A minibinder against a bacterial DUF6036 protein

We start with a helical minibinder of 63 residues. It lays its second and third helices against the strands, loops and one helix of its target, a bacterial DUF6036 domain-containing protein. Nothing here is measured: the structures and all effects on binding are computed.

The target: MKQSTSTDFPTLWKVIDRLDQASILYMLTGSMALNVYGHARATNDMDIVVQISDQNVQKLFRLFEKDFYVSQEAIKEAVANESLFNIIDNETVFKVDLIVAKKDSFSKQQFDRRREIKIGNRTIFVISPEDLILSKLEWSQESLSEIQENDIKNIMRVLDKGLDKKYLETWASARGFKERLKKIYDAVGYQS

The starting binder: MLIEKIRRFAERFRLDPSVRRVLERIRDRVLAAEEAGDEREYRRLDRLVDLIYEAESRRRRRR

Structure prediction before any mutation:
Amino acid sequence: MKQSTSTDFPTLWKVIDRLDQASILYMLTGSMALNVYGHARATNDMDIVVQISDQNVQKLFRLFEKDFYVSQEAIKEAVANESLFNIIDNETVFKVDLIVAKKDSFSKQQFDRRREIKIGNRTIFVISPEDLILSKLEWSQESLSEIQENDIKNIMRVLDKGLDKKYLETWASARGFKERLKKIYDAVGYQS
Amino acid sequence: MLIEKIRRFAERFRLDPSVRRVLERIRDRVLAAEEAGDEREYRRLDRLVDLIYEAESRRRRRR
């Protein structure tokens, strides 16, 4: 059986190719990253974390302007605020969220931990499973939706001993969601 | 309805041809989603229209 990317999006490969052409470091995150770790569900969301600065703004705009809806002003604002900007493929009408990486040591560590994943004869960089769990916990500041909680449980069950639990516990504690992580551990039968 | 929202958006602004083309593609997808009863796709397309509208509005407030 050939490995599926969970979606057959020419839009994804257009974006990845251009980020590579521009020598911009990136990692796939969000729902598409879940499919890498054996959790298959349909998703239309395409989220990519990118390491960019002011010097990349004009280059990025020019790379996408001919066949994507893109705002140079939105890129500038996203860089200045370490937030995100959207692009929309004019042909497929799929949206890609380009999330500007923060410059702190935690973000740099996440990029150092990226996983290189082969899909056929191509490669793509994906957020580590530990950092994907941490990002879901952080996005859901107070509580996780049932779907998000199940996503985390599935990653934990599939990877089991392959998951770096010490790393997870260290950073969950440092970022204030130790108890939420503990609850999920209990649900999947992990011992802390 | 979302089709009329797209038409009013296109009438309100003098849009670049590339922006008009993406709105036309969205409109075509909206028609297909309505015919199929695909509410998830309809909501996705509605959010895209909102994103483009906000971006175009913001551009016009800056000189």

The binder's Val19, Ile52 and Ala55 surround target Tyr69, to which binder Glu56 makes a hydrogen bond. Binder Leu48 lies across target Ile88, Val93 and Lys95. Binder Arg25, Arg29 and Arg44 hydrogen-bond to the target's backbone, while Arg58 and Arg62 form salt bridges with target Glu77. Each round changes the best design so far and is compared with it, and only improvements carry forward.

Round 1. Val19→Phe + Ile52→Phe + Ala55→Val + Glu56→Ala is predicted to destabilize the complex severely. All four positions originally touch target Tyr69, and the variant has no reliable placement. Three larger side chains may crowd that ring, and alanine cannot supply the glutamate's hydrogen bond.

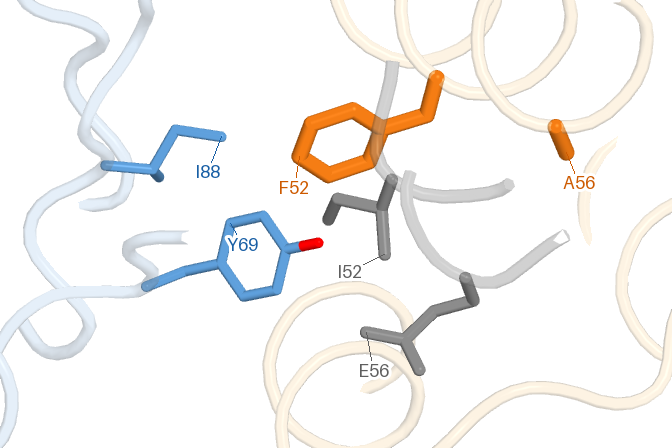
Ile52→Phe and Glu56→Ala beside target Tyr69 and Ile88, with old side chains gray, new ones orange and target residues blue. These views use one predicted model apiece and draw its polar contacts as dashes; the description keeps to bonds found in a majority of the models.

Round 2. Ala10→Leu + Arg25→Lys + Arg29→Leu is predicted to be damaging. Position 25 moves its backbone hydrogen bond from target Asn90 to Glu91. Leu29 still touches target Val93 but cannot bond to the backbone of Thr92, and position 10 makes no steady contact either way. These shifts do not single out a cause.

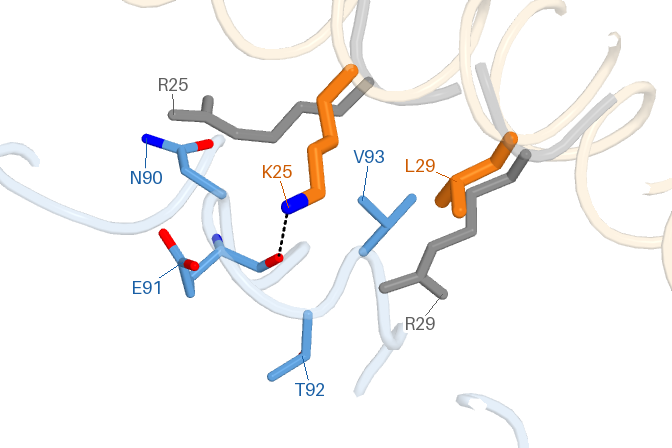
Arg25→Lys and Arg29→Leu along target Asn90 to Val93.

Round 3. With Arg25→Lys + Arg29→Leu + Leu51→Val, the prediction is a destabilized complex. Positions 25 and 29 behave as before, while the shorter Val51 keeps target Asn86 and loses Lys95. Suspicion falls on the pair shared with round 2, though neither member is tested alone.

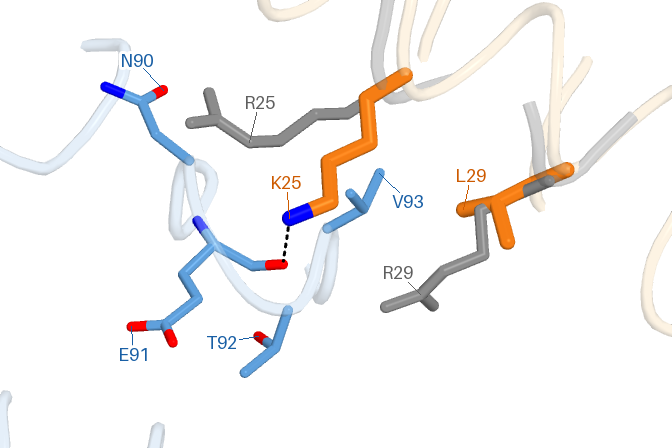
Arg25→Lys and Arg29→Leu with target Asn90, Glu91, Thr92 and Val93.

Round 4. Ile26→Val is predicted to be tolerated, with no real gain, so isoleucine stays. One carbon shorter, valine only grazes target Val93, where isoleucine rests against it. That extra contact seems to contribute little.

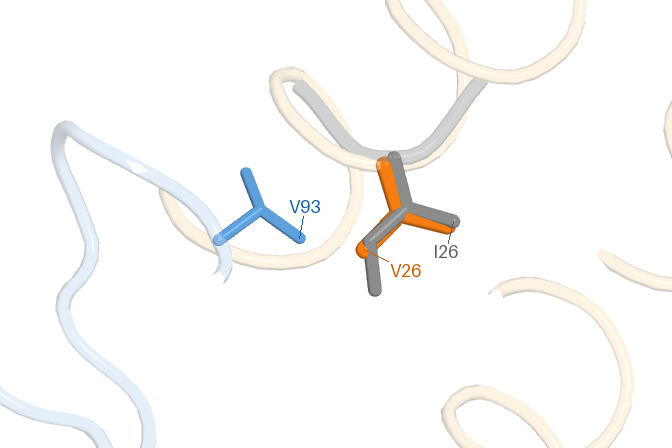
Ile26→Val beside target Val93.

Round 5. Arg44→Ser + Ile52→Arg + Ala55→Tyr is predicted to be very damaging, and no dependable pose emerges. Serine is probably too short to reach the backbone of target Val93. Arg52 brings charge to a hydrophobic contact with target Tyr69 and Ile88, and Tyr55 adds bulk nearby.

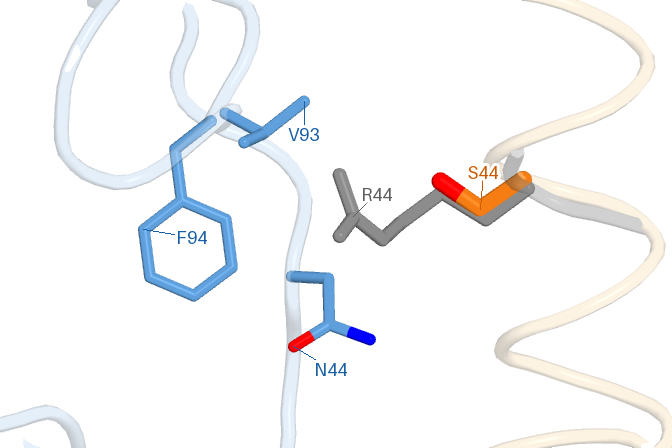
Arg44→Ser, laid onto the earlier design's pose, with target Asn44, Val93 and Phe94.

Round 6. Leu48→Phe, on its own, is predicted to destabilize the complex greatly. Leucine fits against target Ile88, Val93 and Lys95, whereas with phenylalanine the binder's position becomes uncertain. Both are hydrophobic, so the likely problem is the size and shape of the rigid ring.

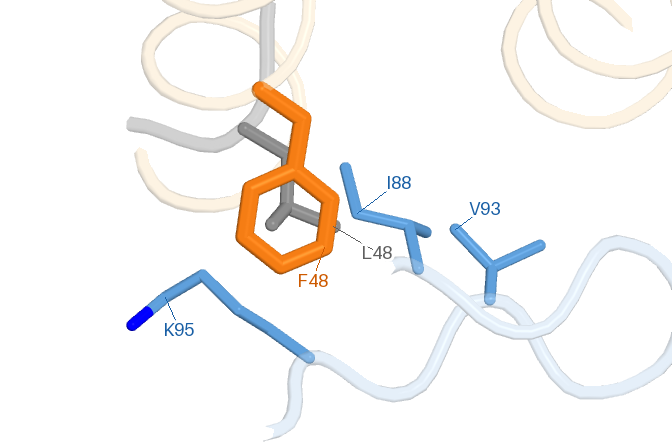
Leu48→Phe with target Ile88, Val93 and Lys95.

Round 7. For Val19→Lys + Arg25→Tyr + Arg29→Pro, the predicted damage is severe. Without a trustworthy pose, we can only infer why. Lysine puts a charge beside target Tyr69, two arginines that bond to the target's backbone are gone, and proline may break the binder's second helix.

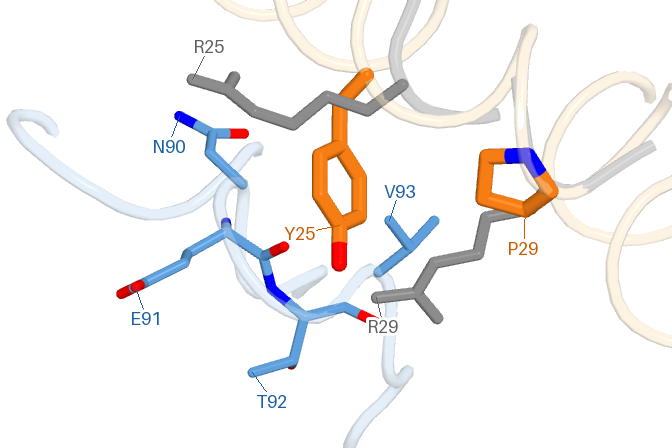
Arg25→Tyr and Arg29→Pro, laid onto the earlier design's pose, along target Asn90 to Val93.

Round 8. Arg25→Met + Arg44→Phe + Leu51→Lys is predicted to be strongly destabilizing, leaving the docking unresolved. Neither methionine nor phenylalanine can replace the arginines' hydrogen bonds to the backbone of target Asn90 and Val93. Lys51 may also be repelled by target Lys95, which the leucine touches.

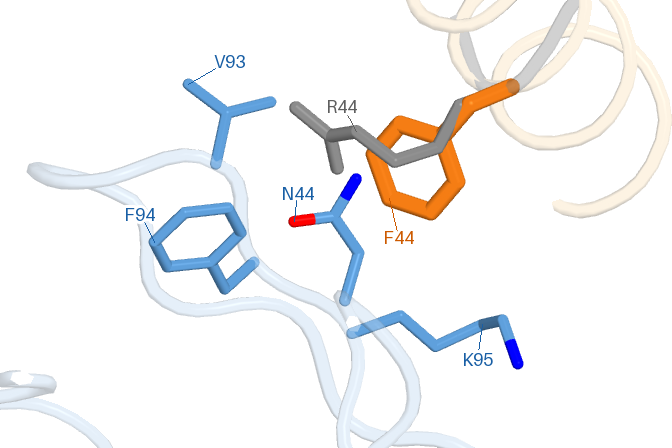
Arg44→Phe, laid onto the earlier design's pose, with target Asn44, Val93, Phe94 and Lys95.

Round 9. Arg47→Thr + Ala55→Asn + Arg58→Leu is predicted to stabilize the complex, and all three changes carry forward. Where alanine simply touches target Tyr69, Asn55 hydrogen-bonds to it and reaches Ser71, so a small amide plausibly suits these two hydroxyl-bearing residues. Leu58 trades the salt bridge with target Glu77 for packing against Glu73. Position 47 has no steady contact before or after, and binder Val22 leaves target Asn90. We cannot apportion the credit.

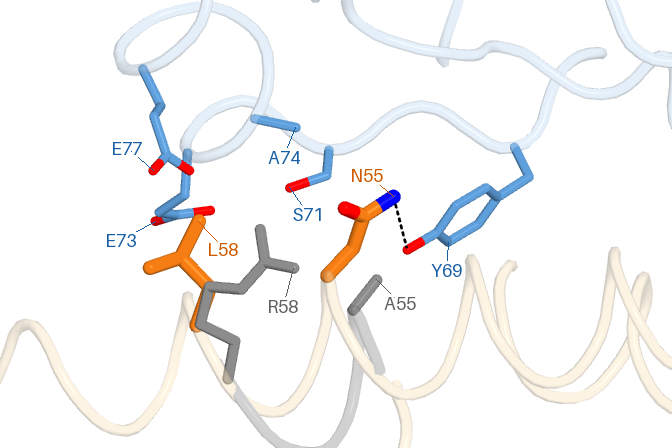
Ala55→Asn and Arg58→Leu with target Tyr69, Ser71, Glu73 and Glu77.

Round 10. Val22→Leu is predicted to be advantageous, and it joins the best design so far. Valine by now touches target Tyr69, and the longer leucine spans both Tyr69 and Ile88, probably filling out the hydrophobic patch. Meanwhile, binder Arg25 gains a hydrogen bond to the backbone of target Asn90, and binder Asn55 exchanges its bond to Tyr69 for packing.

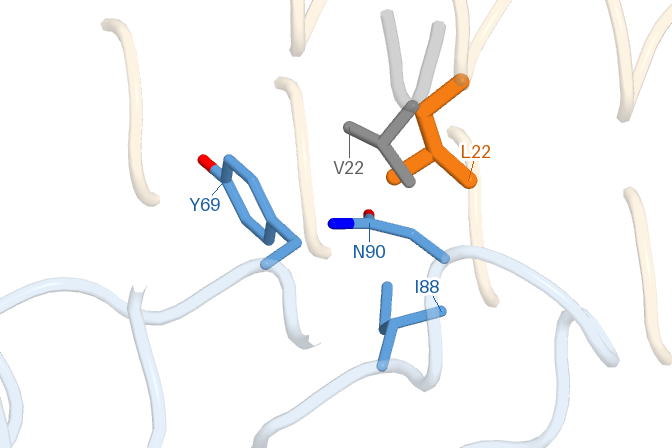
Val22→Leu with target Tyr69, Ile88 and Asn90.

Round 11. Arg44→Ile + Arg59→Asn + Arg62→Val is predicted to destabilize the complex. Asn59 gains a hydrogen bond to target Ser71, and Val62 meets target Glu73. Ile44, however, keeps only target Asn44, losing Phe94 and the backbone bond to Val93. Target Val93 also loses binder Leu48 while gaining Leu22. The losses around position 44 may outweigh the gains.

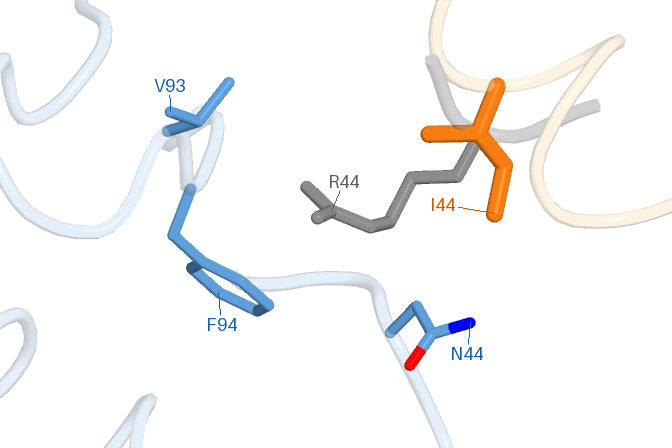
Arg44→Ile with target Asn44, Val93 and Phe94.

Round 12. From Arg29→Thr + Arg44→Leu + Leu48→Tyr comes a prediction of heavy damage, with no convincing pose. Two arginines that bond to the target's backbone disappear. An aromatic ring also returns to position 48, where round 6 suggests it fits poorly.

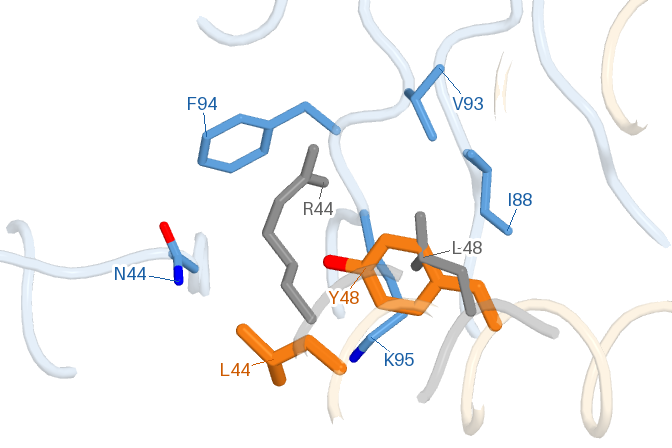
Leu48→Tyr and Arg44→Leu with target Asn44, Ile88 and Val93 to Lys95.

Round 13. Val19→Glu + Leu22→Arg + Leu48→Asn + Leu51→Met is predicted to destabilize the complex sharply, and the binder cannot be placed reliably. Methionine is a fairly conservative replacement, but the other three put charged or polar groups where hydrophobic ones cover target Tyr69, Ile88 and Val93. Burying them is probably costly.

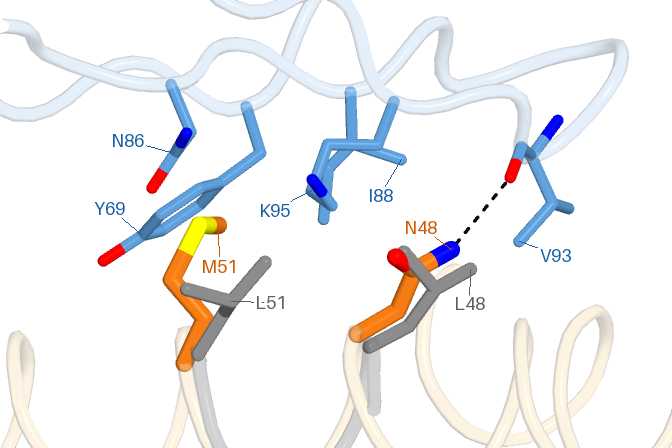
Leu51→Met and Leu48→Asn with target Tyr69, Asn86, Ile88, Val93 and Lys95.

Round 14. Leu22→Ala + Arg25→Asp + Leu45→Phe is predicted to be highly damaging, with the pose again in doubt. Alanine likely cannot span target Tyr69 and Ile88, and aspartate cannot donate a hydrogen bond to the Asn90 backbone. Phenylalanine adds bulk where leucine only brushes target Val93.

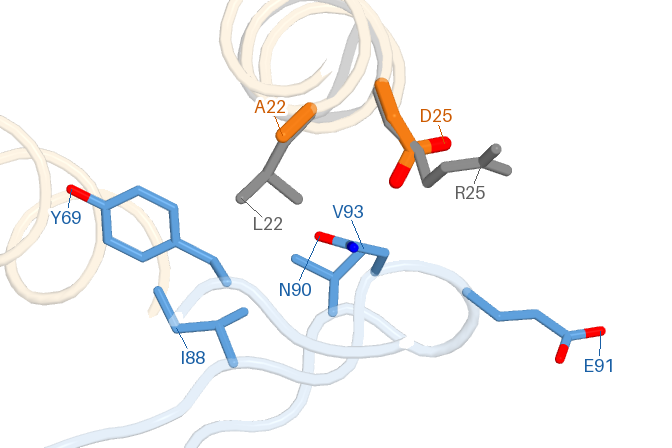
Leu22→Ala and Arg25→Asp, laid onto the earlier design's pose, with target Tyr69, Ile88, Asn90 and Val93.

Round 15. Arg40→Gln + Glu56→Ile + Arg62→Lys is predicted to be damaging. Ile56 loses the hydrogen bond and most of the packing with target Tyr69, a plausible cause even though binder Asn55 regains its own bond there. Position 40 gives up faint contacts with target Ala42 and Asn44, and Lys62 just reaches target Glu77.

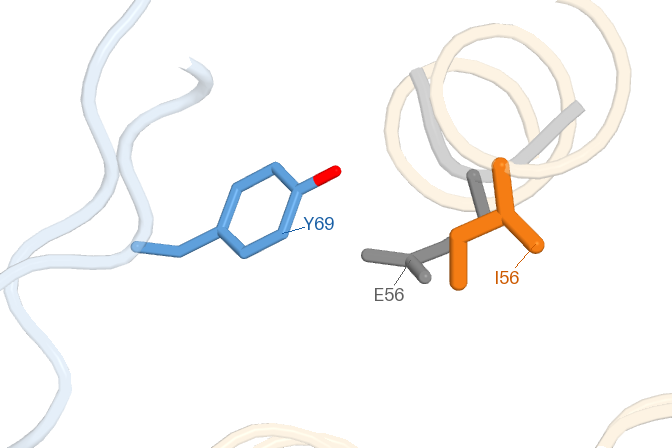
Glu56→Ile beside target Tyr69.

Round 16. Val19→Thr + Arg29→Leu + Glu34→Leu + Arg59→Asn is predicted to stabilize the complex, so all four are kept. Thr19, similar in shape to valine, stays against target Tyr69. Asn59 replaces a glancing contact with target Glu73 by a hydrogen bond to Ser71. Leu29 gives up backbone bonds to target Glu91 and Thr92 but stays on Val93, which binder Leu22 now reaches too. Position 34 has no steady contact. Leu29 and Asn59 both appear in earlier losing rounds, so their company seems to matter.

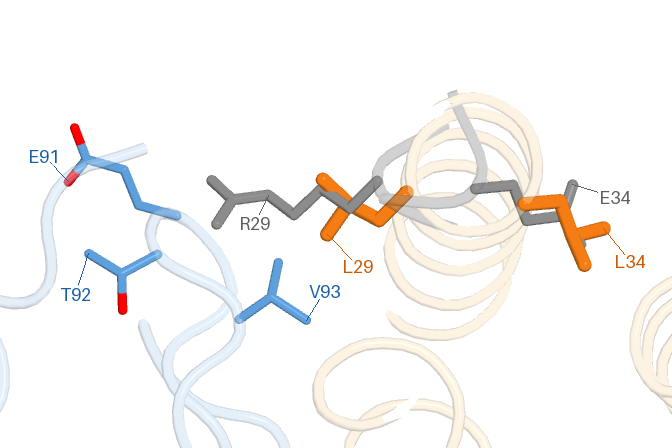
Arg29→Leu and Glu34→Leu with target Glu91, Thr92 and Val93.

Round 17. Arg14→Pro is predicted to be about neutral and is not kept. Neither residue makes steady contact with the target, and this binder loop presumably accommodates proline more easily than a helix would.

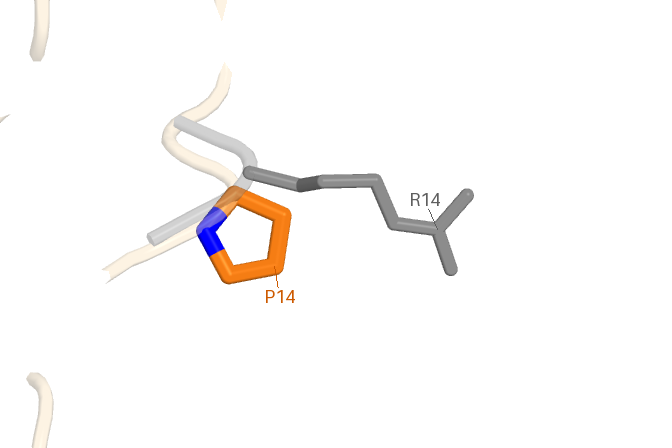
Arg14→Pro, with no target residue close enough to draw.

The best design overall comes from round 16 and includes the changes of rounds 9 and 10. Its interface is confidently modelled, and its complex is predicted to be far more stable than the starting one.

The final binder: MLIEKIRRFAERFRLDPSTRRLLERIRDLVLAALEAGDEREYRRLDTLVDLIYENESLNRRRR

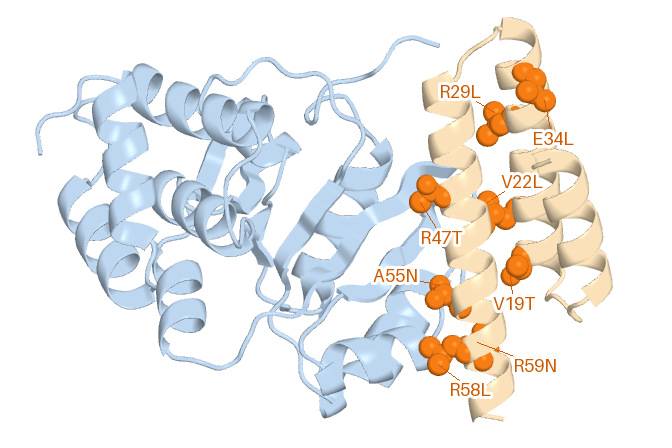
The whole final complex, with the target pale blue, the binder pale orange and side chains that differ from the start as orange spheres.

So what does this target want? The predictions favor an aliphatic core over target Tyr69, Ile88 and Val93, built from binder Leu22, Leu48 and Ile52, with Leu51 alongside. The clearest evidence is for leucine over valine at 22 and leucine over phenylalanine at 48. Position 19 accepts valine or threonine, 26 accepts isoleucine or valine, and 29 can be leucine in suitable company.

Around that core, the favored design keeps binder Arg25 and Arg44 bonded to the target's backbone and Glu56 bonded to target Tyr69. It sets Asn55 and Asn59 by target Ser71 and Leu58 against the target's helix, although these preferences all rest on combined changes. The predictions argue against aromatic rings at 48 and, less directly, against bulk crowding target Tyr69, charge in the core, proline in the second helix, and loss of the hydrogen bonds from positions 44 and 56.